A nanobody against an Afipia ribbon-helix-helix protein

The surface covered here is a largely helical face of a ribbon-helix-helix domain-containing protein from Afipia, where aromatic and aliphatic side chains lie among charged ones. The binder is a 115-residue nanobody, numbered sequentially along its chain rather than by an antibody scheme. All structures and binding effects below are computed predictions, not experimental measurements.

Target sequence: MVSSTKSLIIQRSIAVAGRKTSVSMEQPFWDALKEIAHAHNQSLARIVTRIKEDREDSNLSSEVRLFVFDYFFHKKHAREDNRIQKILLAT

Starting nanobody: EVQLVESGGGLVQAGESLRLSCAASGSNIRLRPAGWYRQPPGKQREGVAAIDSLGVPEYAESVKGRFAISKANAKNTVYLQMNSLRPEDTAVYYCKVTHRATPYWGQGTQVTVSS

A model of the two together, with the target as the first chain:
């Protein structure tokens, strides 16, 4: 059984621009971020640093979650467009 | 908000090359997914090339090996290099940049490839 919301949120301390910063996200977001990091041969710290440098919002955890969402949203849309194209061409 | 302006379209002969540019303003595009789409005459708009948030490209099978998408962060610009053009590549080409699931589109640039 699912116990509490605290068991679903994982906090990590990450070096961002030379300072340790806490990021708190649900495990699926950490897993997704690890997948992104692996695909791009970059560390989690490097990606989070890039997100902070690019963002204006002070809530880093939220910005990281939104980055993960945009990353996979984009990939889904690109694959769906290609699928539609193949169907039309095969007729 | 992001504004996109495509350029570089035109009339070319089959086998020639063109480079499309998509200049962004209003915000930087460094960590934003981008793509090129095209609408051939009488057809629905289709994806051509995409580049993810971290710079990895993907291509439609019909353009693999001929087209290359890239992003120049210093110029806030997305490019599509189109080589070995064919008449079936004739279309209006649109640039797209996505931020927080919101797509931003350019106005389109016409590419016409005559045989």
């Amino acid at each position: 059984m699912v116990s509490s919301t605290k068991s679903l949120i994982i906090q990590r301390s990450i070096a961002v621009a030379g300072r340790k910063t806490s990021v708190s996200m649900e495990q699926p977001f950490w897993d997704a971020l690890k997948e992104i990091a692996h695909a791009h041969n970059q560390s989690l710290a490097r990606i989070v640093t890039r997100i902070k440098e690019d963002r204006e919002d002070s809530n880093l955890s939220s910005e990281v979650r939104l980055f993960v969402f945009d990353y996979f949203f984009h990939k889904k849309h690109a694959r769906e467009d290609n699928r539609i194209q193949k169907i039309l061409l095969a007729t | 908000e992001v504004q996109l302006v495509e350029s570089g379209g035109g009339l070319v002969q089959a086998g020639e090359s063109l480079r499309l540019s998509c200049a962004a303003s209003g915000s930087n595009i460094r960590l934003r997914p981008a793509g090129w789409y095209r609408q051939p005459p009488g057809k629905q708009r289709e994806g051509v090339a995409a580049i993810d948030s971290l710079g990895v490209p993907e291509y439609a099978e019909s353009v693999k090996g001929r087209f290359a998408i890239s992003k120049a962060n210093a110029k806030n610009t997305v490019y599509l290099q189109m080589n070995s053009l064919r008449p079936e590549d004739t279309a209006v080409y649109y640039c797209k940049v996505t931020h927080r699931a919101t797509p931003y589109w350019g106005q389109g640039t016409q590419v016409t490839v005559s045989s």

Every mutation is in the nanobody. Each mutant is built on and compared with the working design, the best one so far, which at first is the starting sequence.

Q: What does L54D do in CDR2?

A: It is predicted to diminish binding sharply. The leucine rests against target H40, I47 and F67, and with aspartate the complex has no reliable modelled arrangement. A charge is probably costly in this largely nonpolar spot, where it would shed water without finding a good partner.

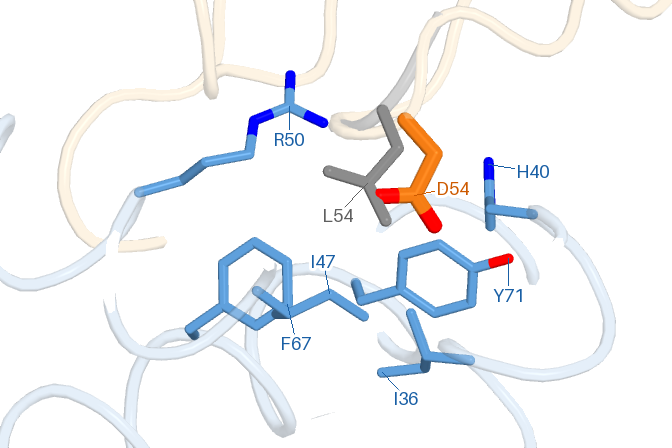
L54D laid onto the earlier design's pose near target H40, I47 and F67, with the old side chain gray, the new one orange and target residues blue. Here and below, any dashes link polar atoms that lie close in one sampled model; the discussion ignores those that don't recur across predictions.

Q: How does L31F fare in CDR1?

A: This mutant is a far poorer predicted binder. The leucine nestles among target R50, I51, D54 and F67, whereas the mutant cannot be placed with confidence. Phenylalanine is also hydrophobic, so its larger, rigid ring may simply not suit the space.

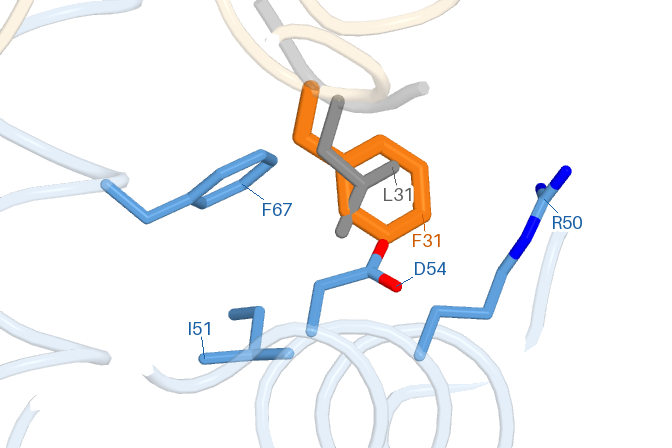
L31F with target R50, I51, D54 and F67.

Q: What happens with D52E/L54N in CDR2?

A: Together they are predicted to diminish binding greatly. Binder D52 hydrogen-bonds to target H40, touches Y71 and forms a salt bridge with K75, while binder L54 supplies nonpolar packing. The mutant has no dependable pose. A longer acid could misplace the carboxylate, and an amide could spoil the packing, but the two effects cannot be separated.

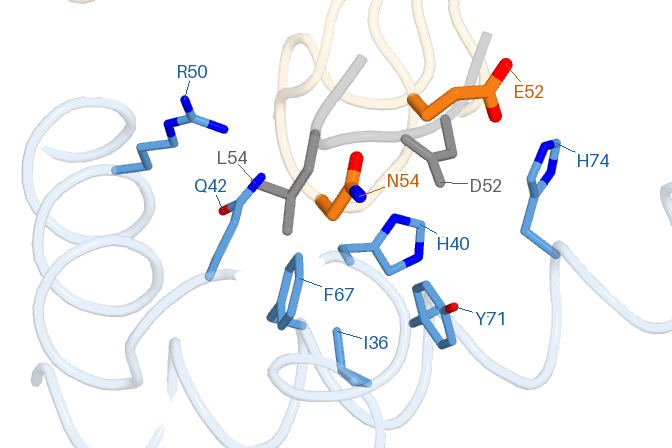
D52E/L54N with target H40, F67 and Y71.

Q: What about A101G in CDR3?

A: The mutant is a better predicted binder and becomes the working design. Alanine touches target F69 and F73, and its backbone hydrogen-bonds to D70. Glycine keeps only the hydrogen bond, and binder Y37 also stops packing against target D81. These losses do not explain the gain, though glycine may let the loop adopt an easier backbone shape.

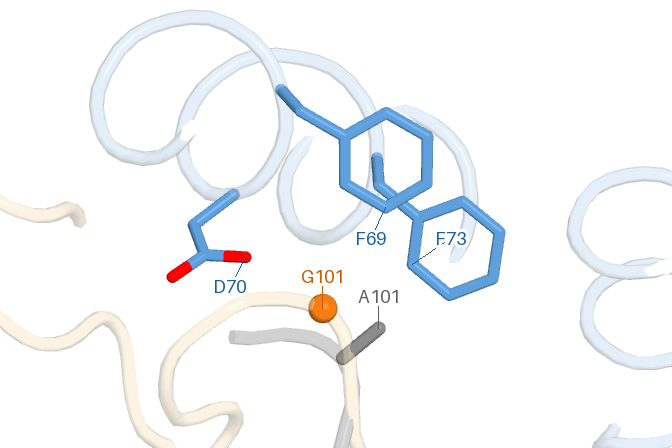
A101G with target F69, D70 and F73.

Q: How does T98K in CDR3 compare?

A: It makes a much poorer predicted binder. Threonine lies against target D70, so lysine might seem to offer a salt bridge, yet no convincing pose emerges. With the rings of target F73 and H74 close by, the site may suit a compact side chain better than a long, charged one.

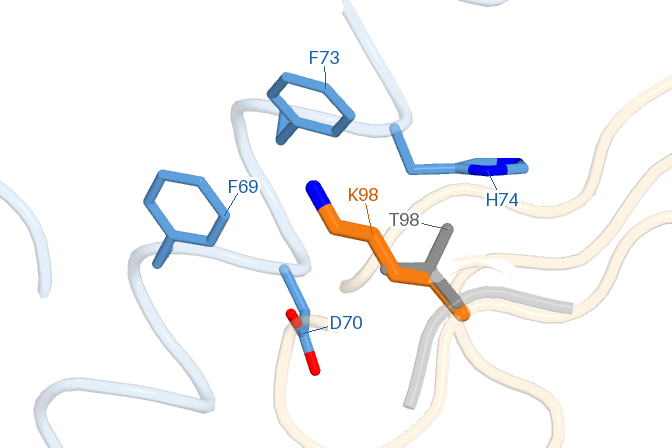
T98K laid onto the earlier design's pose, near target D70, F73 and H74.

Q: What comes of T98I/H99R in CDR3?

A: The pair is predicted to boost binding, and both mutations join A101G in the working design. Isoleucine keeps threonine's contact with target D70 and adds F73 and H74. At binder position 99, histidine only grazes target D70, while arginine forms a salt bridge with target E56. Binder Y37 also gains a hydrogen bond to target D81. Wider nonpolar packing and the new charge pair are both plausible contributors, and neither can take the credit alone.

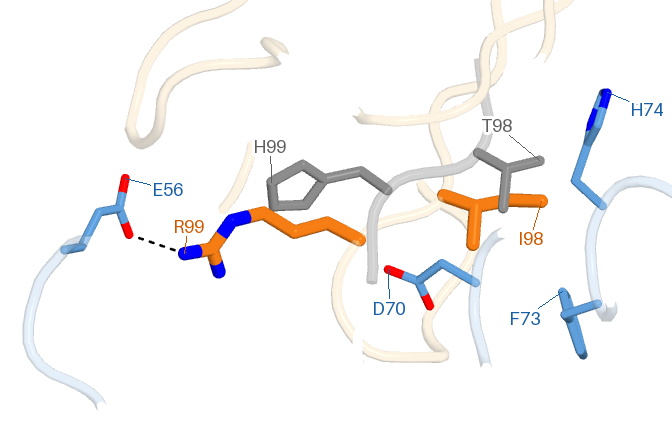
T98I/H99R with target E56, D70, F73 and H74.

Q: What is the effect of L31G?

A: Binding is predicted to diminish. Leucine's packing against target R50, I51, D54 and F67 dwindles to faint contact with the last two. Elsewhere, binder L54 picks up target R50 and binder P103 picks up F73, while binder D52 loses its packing on K75. Since phenylalanine also fares badly, position 31 seems to need a hydrophobic side chain of about leucine's size.

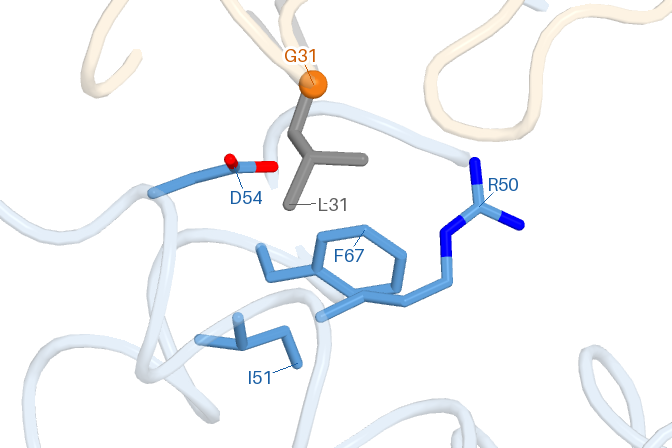
L31G with target R50, I51, D54 and F67.

Q: Where does R32K in CDR1 lead?

A: It leads to a far poorer predicted binder. Arginine forms a salt bridge with target D54, but in the mutant the pose shifts and lysine lies near the like charge of target R50. Binder R30 loses its own bridge to D54, and binder L31 leaves target R50 and I51, although binder R100 gains a bridge to target E56. The charge is unchanged, so arginine's reach and broad hydrogen-bonding group probably help hold the loop in place.

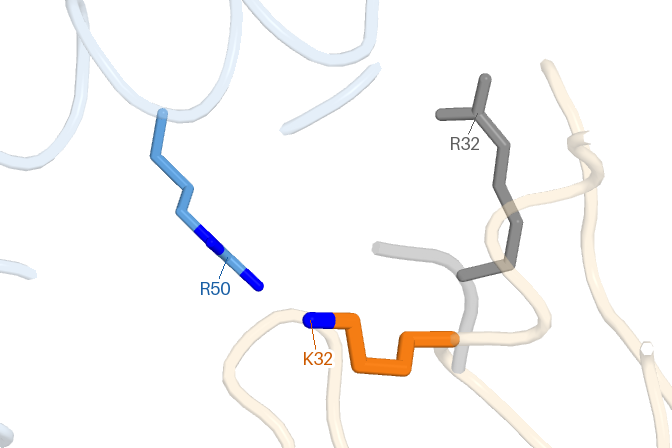
R32K near target R50, with the old binder laid onto the new pose.

Q: And A34G, also in CDR1?

A: Predicted binding is about the same, so alanine stays. Either residue only brushes target H74. Binder N28 gains a hydrogen bond to target D54, and binder D52 stops packing against target K75. The methyl group appears to contribute little.

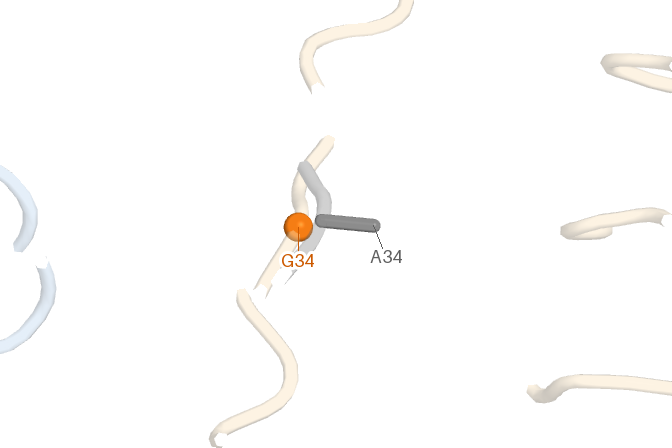
A34G, with no target residue close enough to be drawn.

Q: What does R30S do in the same loop?

A: It leaves predicted binding essentially unchanged and is not kept. Arginine's salt bridge with target D54 gives way to a hydrogen bond from serine, and binder N28 gains a hydrogen bond to the same acid. These may compensate, or the bridge may be worth little, as is common for charge pairs exposed to water.

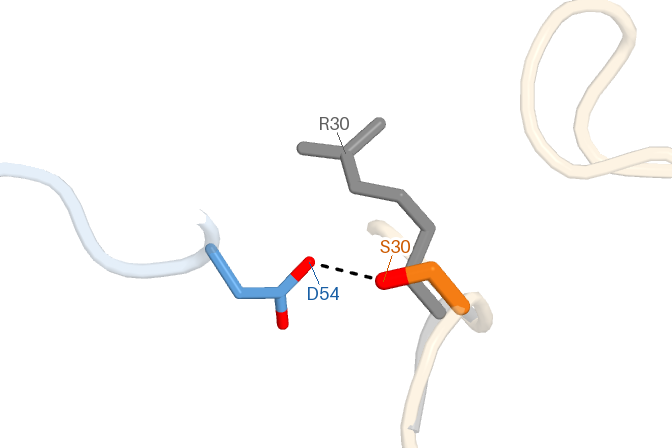
R30S with target D54.

Q: How does P103I in CDR3 turn out?

A: It yields a better predicted binder and is carried into the working design. Proline has no lasting contact with the target, while isoleucine lies against target F73 and H77. The branched hydrocarbon probably helps by covering these rings, even though binder D52 loses its packing on target K75.

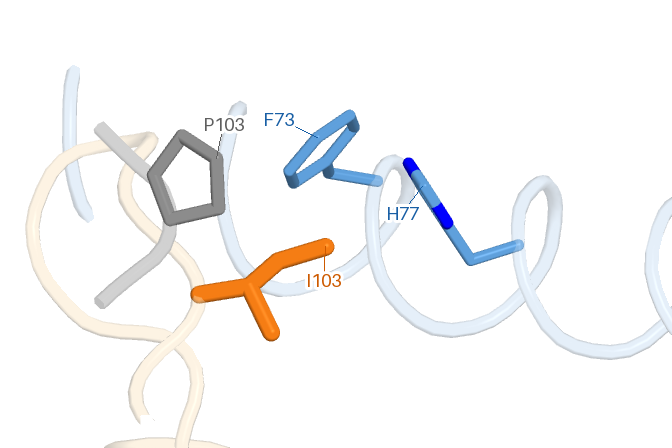
P103I with target F73 and H77.

Q: What follows from R30V?

A: The mutant is a comparable predicted binder, and arginine is retained. Valine still touches target D54 but cannot form arginine's salt bridge, while binder K96 gains a bridge to target D81. With serine and valine both tolerated, position 30 does not seem to need a charge.

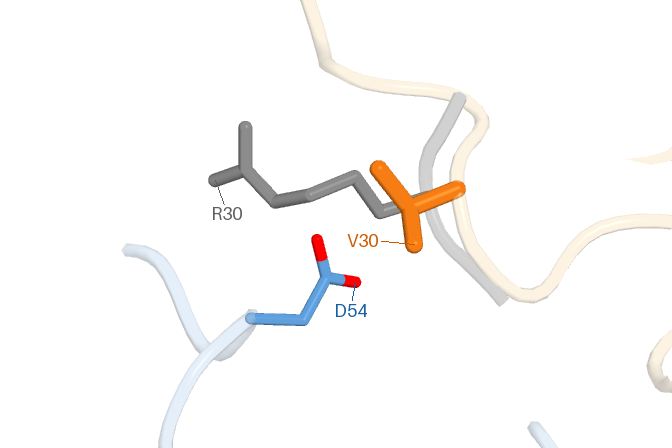
R30V with target D54.

Q: What about V56N in CDR2?

A: Predicted binding holds roughly steady, and the mutation is set aside. Asparagine leans on target H40 as valine does, though binder I103 loses touch with target H77. This contact apparently accepts either a polar or a nonpolar side chain of modest size.

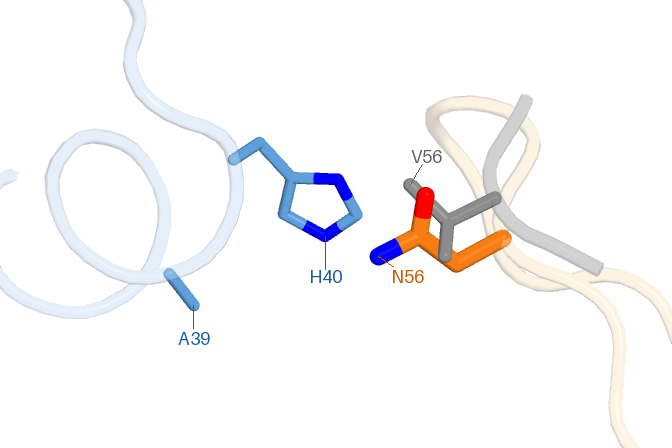
V56N with target A39 and H40.

Q: How does I98K fare?

A: It is predicted to diminish binding severely. Isoleucine covers target D70, F73 and H74, whereas lysine keeps only F73 and makes no salt bridge with D70. Binder N28 also loses a hydrogen bond to target E56. As with T98K, a long, charged side chain seems ill suited to this site, despite the nearby acid.

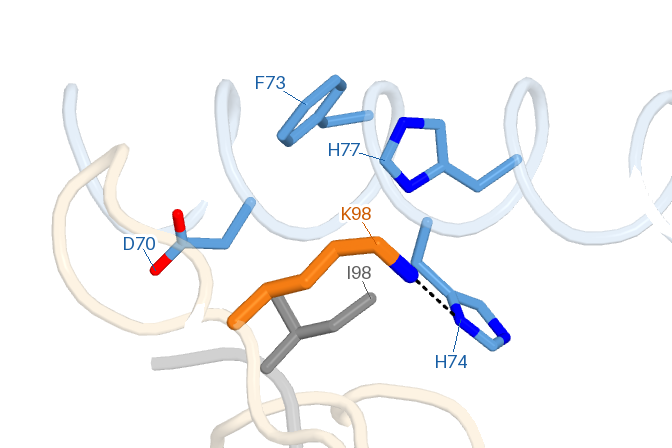
I98K with target D70, F73, H74 and H77.

Q: What is the result of L54V?

A: The result is a poorer predicted binder. In the working design, leucine touches target H40 and F67, and the shorter valine reaches only H40. Binder S53 gains contact with target Y71, but binder D52 loses its hydrogen bond to H40. Hydrophobic character without enough reach seems insufficient here.

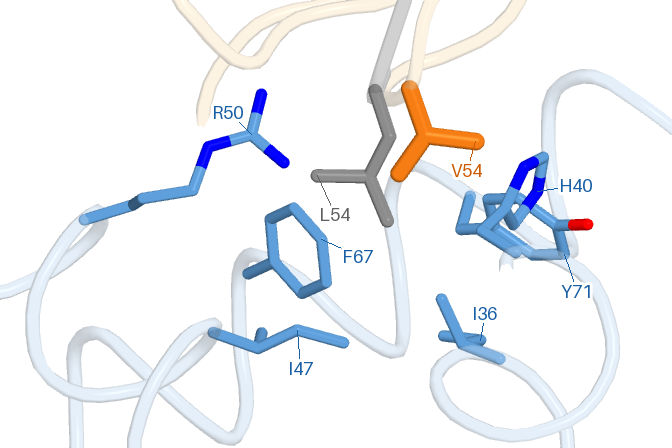
L54V with target H40, F67 and Y71.

Q: What does L54F bring?

A: It is predicted to diminish binding. The ring keeps leucine's contacts with target H40 and F67 and adds I36, Q42, I47 and Y71, while binder E46 meets target Q85. However, binder D52 loses both its hydrogen bond to H40 and its packing on Y71, and binder I103 leaves target H77. The extra bulk may win contacts at the expense of its neighbours.

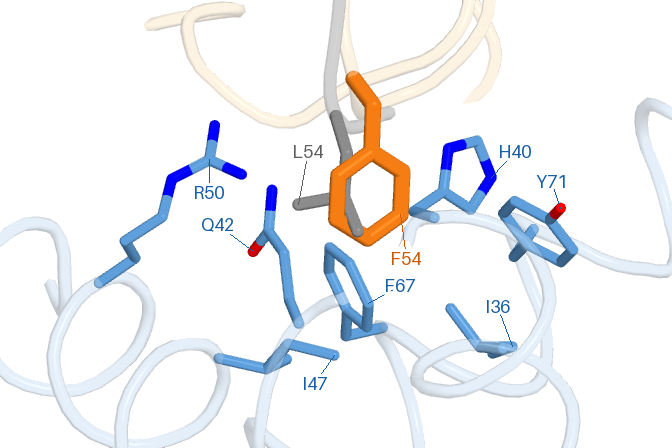
L54F with target I36, H40, Q42, I47, F67 and Y71.

Q: How does L54I compare?

A: This mutant is also a poorer predicted binder. Isoleucine retains target H40 and F67 and adds I36. Binder S53 gains target Y71, and binder N28 gains a hydrogen bond to the backbone of target D54. The contacts do not account for the decline. Branching next to the backbone, which valine shares, may fit this loop less well.

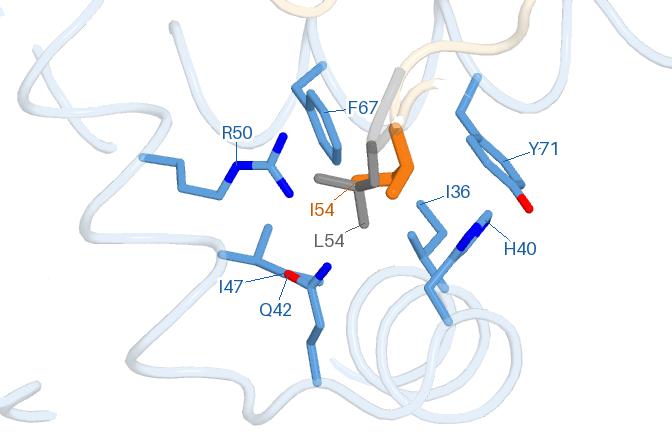
L54I with target I36, H40 and F67.

Q: What happens with L54S?

A: Binding is predicted to diminish markedly. Serine keeps target H40 but loses F67, and binder N28 gives up its hydrogen bond to target E56. At position 54, the polar replacements fare worse than the hydrophobic ones and none matches leucine, which suggests that both nonpolar character and shape count.

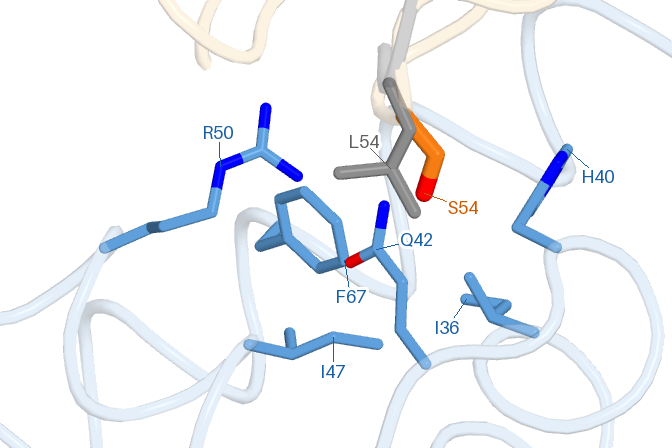
L54S with target H40 and F67.

The best design overall carries T98I/H99R/A101G/P103I, all in CDR3. It is a far better predicted binder than the starting nanobody, although confidence in its modelled interface is only moderate.

Final nanobody: EVQLVESGGGLVQAGESLRLSCAASGSNIRLRPAGWYRQPPGKQREGVAAIDSLGVPEYAESVKGRFAISKANAKNTVYLQMNSLRPEDTAVYYCKVIRRGTIYWGQGTQVTVSS

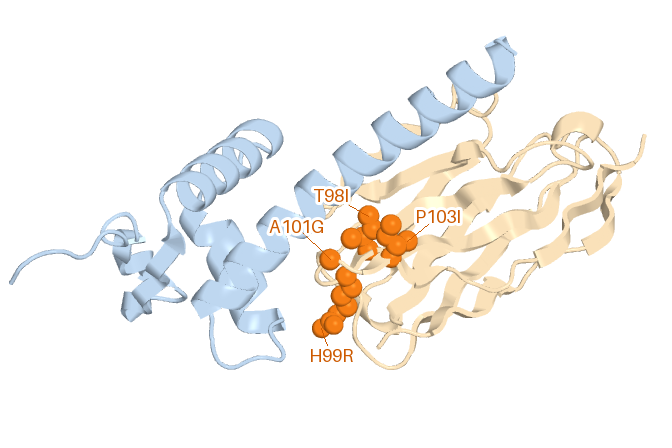
The whole final complex, with the target pale blue, the binder pale orange and the side chains that differ from the start as orange spheres.

What this target wants, as far as the predictions go, begins with well-fitted aliphatic side chains. They favor leucine at binder position 31, among target R50, I51, D54 and F67, and leucine at binder position 54, against target H40 and F67. They also favor isoleucine at binder position 103, over target F73 and H77, and I98 in combination with R99, the isoleucine covering target D70, F73 and H74.

Polar contacts surround this packing. The predictions favor arginine over lysine at binder position 32, which in the final design pairs with target E63 and D70, and glycine over alanine at 101, whose backbone bonds to D70. Binder R99 pairs with target E56, R100 pairs with E63, and D52 hydrogen-bonds to H40, though none of these three is tested alone. Binder positions 30, 34 and 56 tolerate the changes tried.

The predictions argue against lysine at binder position 98, polar residues at 54, and larger or smaller substitutes for either leucine. On this surface, a nearby opposite charge or a wider spread of contacts appears to matter less than a side chain whose shape fits its site.